The target is a DUF4097 domain-containing protein: MAQKLIQKEFSSEEIHTLSIVDNAIYKITIYSSEEKNLKVLVHVSGEHSESMIIEEKISEETLELKTGFIPFIILENDKLAAHKVMAVEMEIVIPKTMSIEIKSVLASLETTGAIKNLAVSLENGSCVLNDFSGNAHLKTAAGNITVFAETSVSGKAISELGIVENELFSDGKFFVEAESINGNIKLLQTK

The starting design is a 65-residue minibinder: PTDEEIVDAFLRYVEENGYDIEELKNPVPLMAAFTLFTQEFPQYEVNPRTKWRILKIARERLKQQ

Predicted starting complex, target first:
Amino acid sequence: MAQKLIQKEFSSEEIHTLSIVDNAIYKITIYSSEEKNLKVLVHVSGEHSESMIIEEKISEETLELKTGFIPFIILENDKLAAHKVMAVEMEIVIPKTMSIEIKSVLASLETTGAIKNLAVSLENGSCVLNDFSGNAHLKTAAGNITVFAETSVSGKAISELGIVENELFSDGKFFVEAESINGNIKLLQTK
Amino acid sequence: PTDEEIVDAFLRYVEENGYDIEELKNPVPLMAAFTLFTQEFPQYEVNPRTKWRILKIARERLKQQ
């Protein structure tokens, strides 16, 4: 079984925003913590997993992460590509005070813990926030949105074609806005 | 399995496979080790929220060593 683990660490002294705009990662998991550094684990599985890299760029206190790929698969043989499945997962440990932006056609997102500001735009994937406190703007096209929020969080939700369930109190200090085209949306209390 | 049972099994796995304990006091190497542990022993696979809780407990135990 071919697999690769990529480990990265970034100091939070110069980074206030993490931005992930990527269409190769299928699952992003975020854990917030009291630690000051941003830490990333990427798990790549599949025949050509050794060729995957993580591109990083810091500009104006924003860390941008995306997958990169040495294109030797394209140069080798297109008929072999039909049998190769590449799966990329990303796990991230972040400081609670960080702002996070995620945009992806492919990825699903799951978070655990408090996140100061979270902006998410997914097409195919679903979004799940656990033990959440903070401000969030969550959008999906196809995927469901589920938030398990602390009592400090209020929210609203609109789905064009899906079912909306909102059990959050109206007087929270933090606000979650959830929007979907086809997805069901559940805004629930953390138990 | 209970959280305690998973932590006990994971720490035995870490010991038996010769992991560097100082390295595992950091979250990312610890997460990587747990991923390999659950690949070998799928009965201990848990959702991300539970995984994070288990890793906090394991990390605390490792820091006391």

The site lies mostly on the target's strands, where Y31, L41 and V93 offer greasy surface among charged residues such as K39 and E91, with E35 and D131 in loops. The binder meets it mainly with helices 3 and 4. All structures and outcomes here are computed, and none has been tested by experiment. Each mutant is built from, and compared with, the incumbent, the best design so far.

## Loop position 26

Is N26->D a gain or a loss for binding? A predicted gain, and it becomes the incumbent. The binder's asparagine only grazes target K39, whereas aspartate forms a salt bridge with it. That attraction apparently outweighs the like charge of nearby target E9.

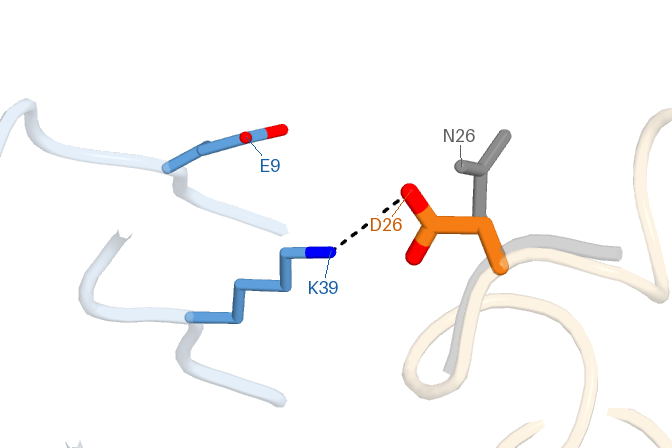
N26->D beside target E9 and K39, with the old side chain gray, the new one orange and target residues blue. These views use one predicted model apiece and draw its polar contacts as dashes; some don't hold up in repeat predictions, and the text doesn't count them.

## Position 35

Is the effect of T35->L on affinity positive, negative or null? Positive in the model, so it is kept. From helix 3, threonine just brushes target H43 and E91. Leucine rests against H43, probably because a longer, nonpolar side chain covers the ring better.

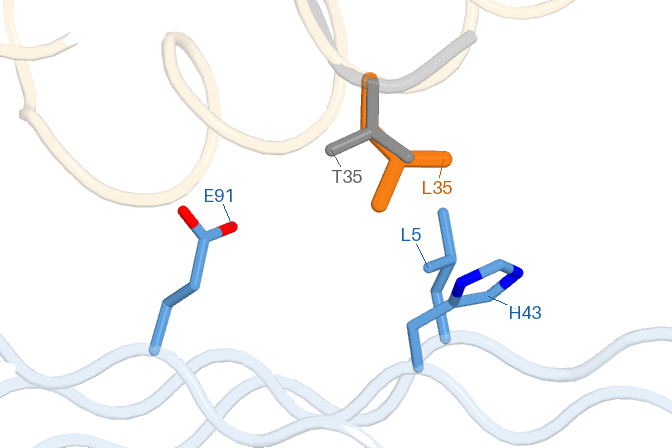
T35->L with target L5, H43 and E91.

## Position 59

What is the net effect of R59->Y on binding? Next to none is predicted, and the incumbent stands. Arginine in helix 4 pairs with target E35, while tyrosine finds no lasting partner. This salt bridge seems to be worth little.

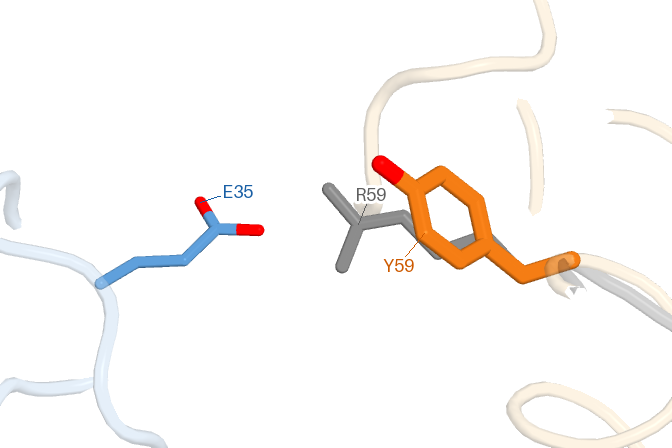
R59->Y with target E35.

## Position 3

Is D3->E likely to reinforce the interaction? No, binding is expected to stay about the same, and the mutation is dropped. Neither acid keeps contact with the target from this spot in helix 1.

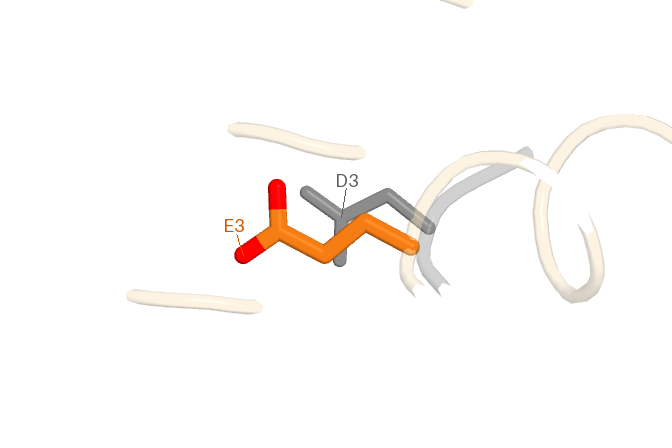
D3->E, with no target residue close enough to draw.

## Position 36

Would you call L36->I a gain or a loss? The prediction is a wash, so leucine stays. In helix 3 it skims target Q3, and isoleucine skims Q3 and L5. Such glancing contact probably leaves little to choose between the isomers.

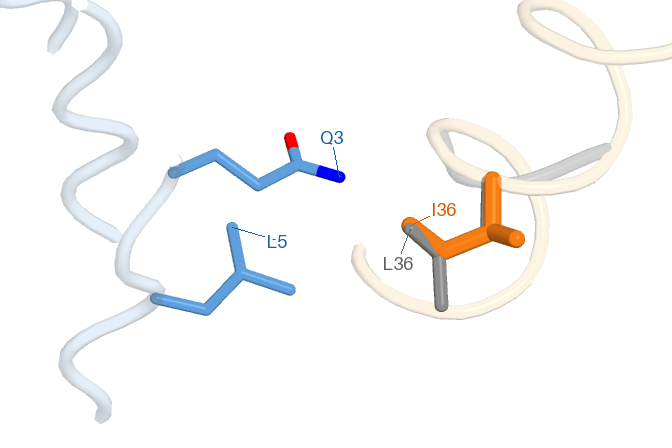
L36->I with target Q3 and L5.

## Positions 7 and 29

Which way do V7->A and P29->D together move affinity? Downward in the model, and the pair is set aside. Binder position 7, in helix 1, has no steady target contact either way, and position 29, in helix 3, only grazes target Q7 before and after. The contacts do not explain the loss, though a smaller residue at 7 might loosen the binder's own fold.

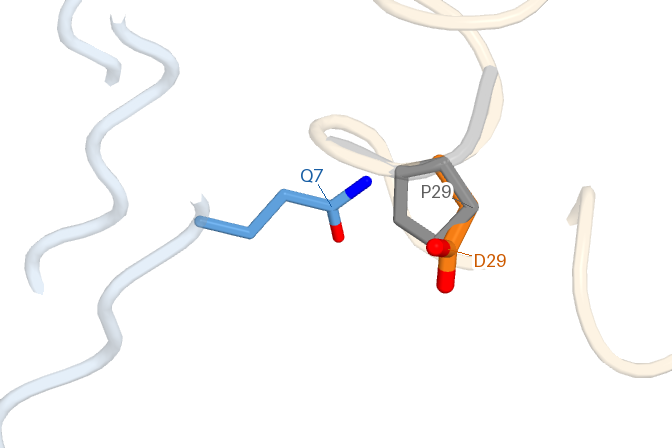
P29->D with target Q7.

## Positions 27 and 48

What is the net result of P27->D with P48->I? A predicted loss in binding, so neither is kept. At the start of helix 3, D27 turns proline's packing against target E35 into a meeting of like charges. It bridges to target K39, but binder D26 loses its own bridge there.

In helix 4, I48 keeps proline's contacts with target T29, Y31 and E110 and adds T111 and T112, while binder M31 leaves target Y31. Either mutation could be responsible.

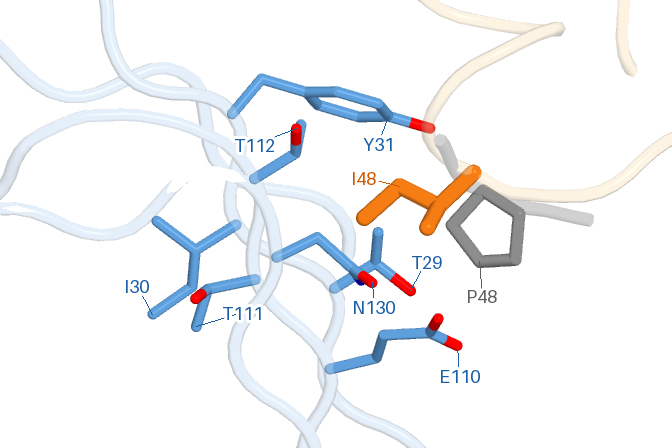
P48->I with target T29, Y31, E110, T111 and T112.

## Position 39

Does Q39->A strengthen the interaction? No, it is expected to weaken it, and glutamine stays. The binder's Q39, in helix 3, hydrogen-bonds to target Q3. Alanine is short and has no polar group, so losing that bond is the likely cost.

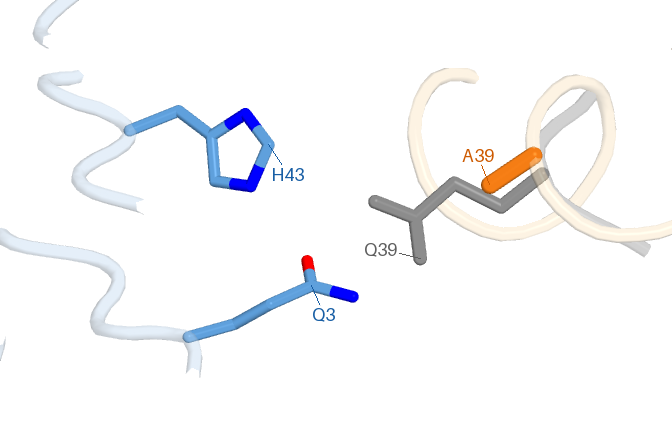
Q39->A with target Q3 and H43.

## Position 51

Does binding gain or lose from K51->D? It loses heavily in the prediction, and the mutant is discarded. Lysine in helix 4 forms a salt bridge with target E91. With aspartate, the model cannot place the binder reliably, plausibly because an attraction has become a repulsion.

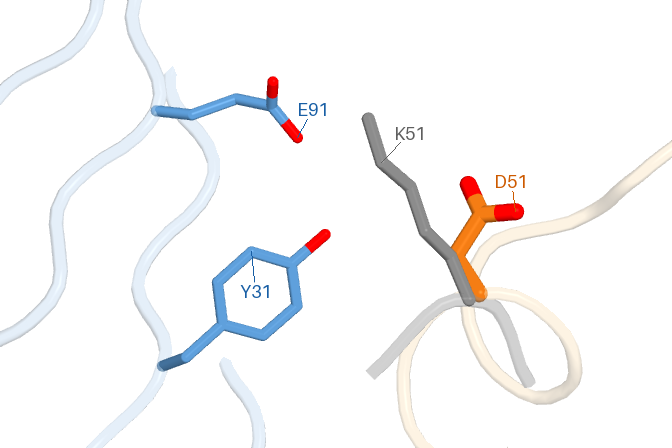
K51->D, laid onto the earlier design's pose, with target Y31 and E91.

## Position 52

Is the effect of W52->Q positive, negative or null? Strongly negative for computed affinity, so tryptophan stays. Its broad ring lies against target Y31 and V93 from helix 4. The glutamine mutant has no trustworthy bound arrangement, which suggests that a smaller, polar side chain cannot cover this greasy patch.

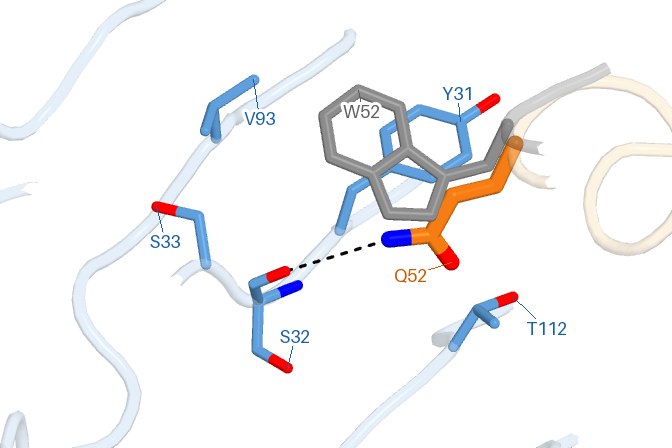
W52->Q with target Y31, V93 and T112.

## Positions 27 and 29

What comes of combining P27->W with P29->D? A large predicted gain in binding, and both enter the incumbent. Where proline rests against target E35, tryptophan hydrogen-bonds to it and reaches target V93, a good match for a greasy ring bearing a polar NH. D29, like the proline it replaces, only brushes target Q7.

Elsewhere, binder W52 picks up target T112, while binder M31 leaves target E91 and binder P48 leaves target Y31. The contacts point toward W27, but neither mutation is tested alone, so the credit belongs to the pair.

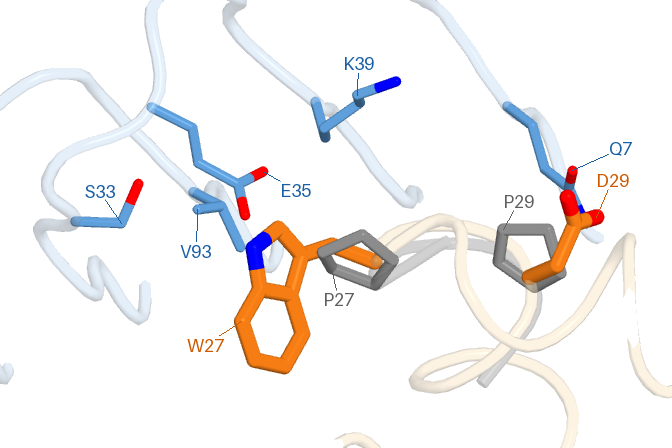
P27->W and P29->D with target Q7, E35, K39 and V93.

## Position 48

Is the interaction likely to be reinforced by P48->L? No, it is modelled as weaker, and proline stays. Leucine keeps target T29 and E110 and adds Y31, T111 and T112. Binder K51 gains a hydrogen bond to target Y31, but binder V28 comes off target L41. More contact here is no guarantee of a better fit, perhaps because rigid proline suits the start of helix 4.

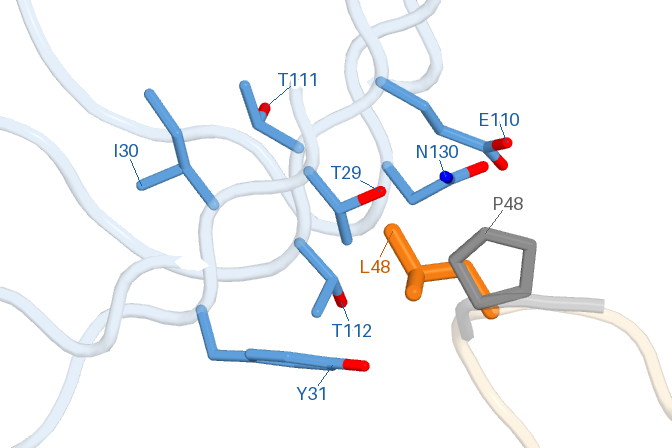
P48->L with target T29, Y31, E110, T111 and T112.

## Positions 48 and 59

Is P48->H with R59->K a gain or a loss? A large predicted loss, and both are dropped. Histidine keeps proline's contacts and adds packing and hydrogen bonds with target Y31 and T112. Lysine preserves arginine's bridge to target E35. These contacts do not account for the fall. Given the tolerance for tyrosine at 59, replacing proline is the likelier cause, though unproven.

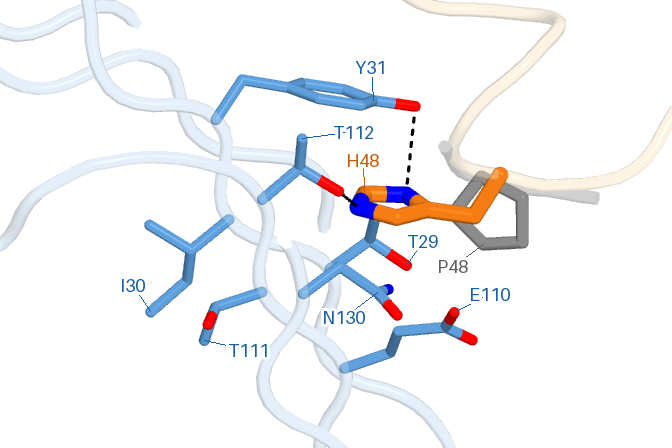
P48->H with target T29, Y31, E110 and T112.

## Positions 26 and 48

What sign does D26->Y with P48->V have for affinity? Negative by computation, so the incumbent holds. Tyrosine gives up aspartate's salt bridge to target K39 and finds no steady replacement. Valine touches target T29 and E110 as proline does, while binder V28 slips off target L41. The lost bridge and the lost proline may both contribute.

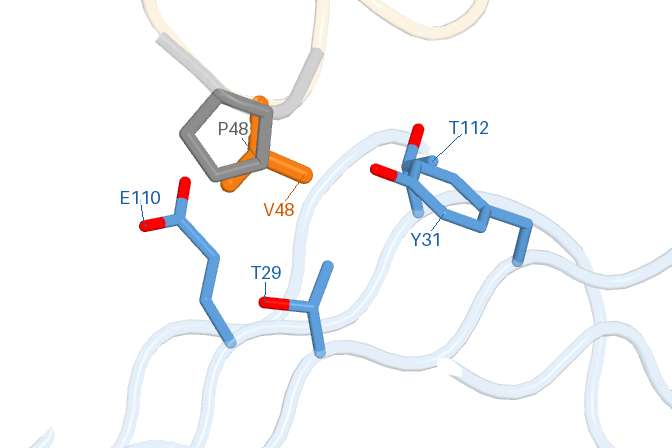
P48->V with target T29, Y31, E110 and T112.

## Positions 31 and 35

What is the net effect of M31->F with L35->Q? A large loss in predicted binding, and neither is adopted. In helix 3, methionine spans target Y31, L41 and V93, whereas phenylalanine trades L41 for E91. Binder V28 loses target L41 too. Q35 still lies against target H43 and adds a hydrogen bond to it. The stiff phenyl ring may fit less well than flexible methionine, but this mutant cannot separate the mutations.

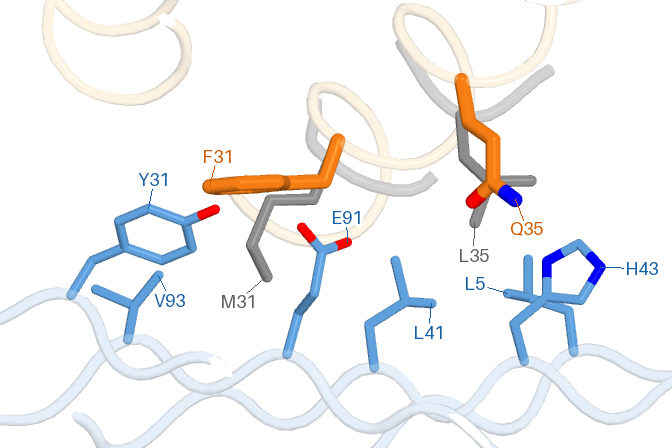
M31->F and L35->Q with target Y31, L41, H43, E91 and V93.

## Position 35 on its own

Does L35->Q alone reinforce the interaction? No, the model has it undermined, and leucine stays. Glutamine swaps packing on target H43 for a hydrogen bond, and binder Q39 also bonds to H43. As with threonine, a polar residue seems to serve less well than nonpolar cover. The loss is smaller than that of the double mutant, suggesting that M31->F adds harm there.

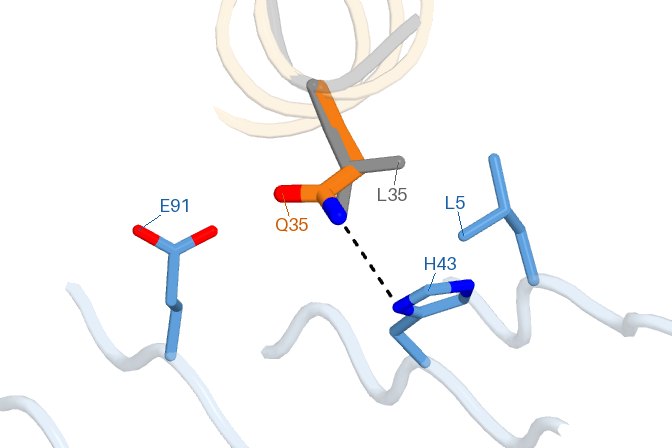
L35->Q with target L5, H43 and E91.

## The design and its target

The best design overall carries N26->D, P27->W, P29->D and T35->L. It is predicted to bind far better than the start, with a confidently modelled interface.

Its sequence is: PTDEEIVDAFLRYVEENGYDIEELKDWVDLMAAFLLFTQEFPQYEVNPRTKWRILKIARERLKQQ

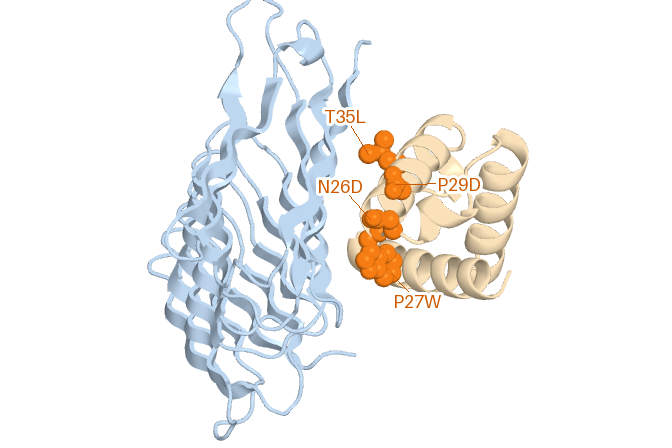
The final complex, with the target pale blue, the binder pale orange and side chains that differ from the start as orange spheres.

The predictions favor a binder that covers the target's Y31, L41 and V93 with large or greasy side chains: tryptophan at 52, methionine at 31, and tryptophan at 27, supported only in company with D29. Binder V28 and A32 complete the packing on target L41, and leucine at 35 covers target H43.

Around that patch, they favor a positive charge at binder 51 for target E91, an acid at 26 for target K39, and glutamine at 39 for target Q3. Binder R49 pairs with target D131 but is untested, while positions 3, 36 and 59 each tolerate the one substitution tried alone.

Above all, the predictions argue against an acid at binder 51 or a smaller, polar residue at 52. They also disfavor polar residues at 35 and replacing proline at 48, where every mutant fares worse even when it touches more of the target.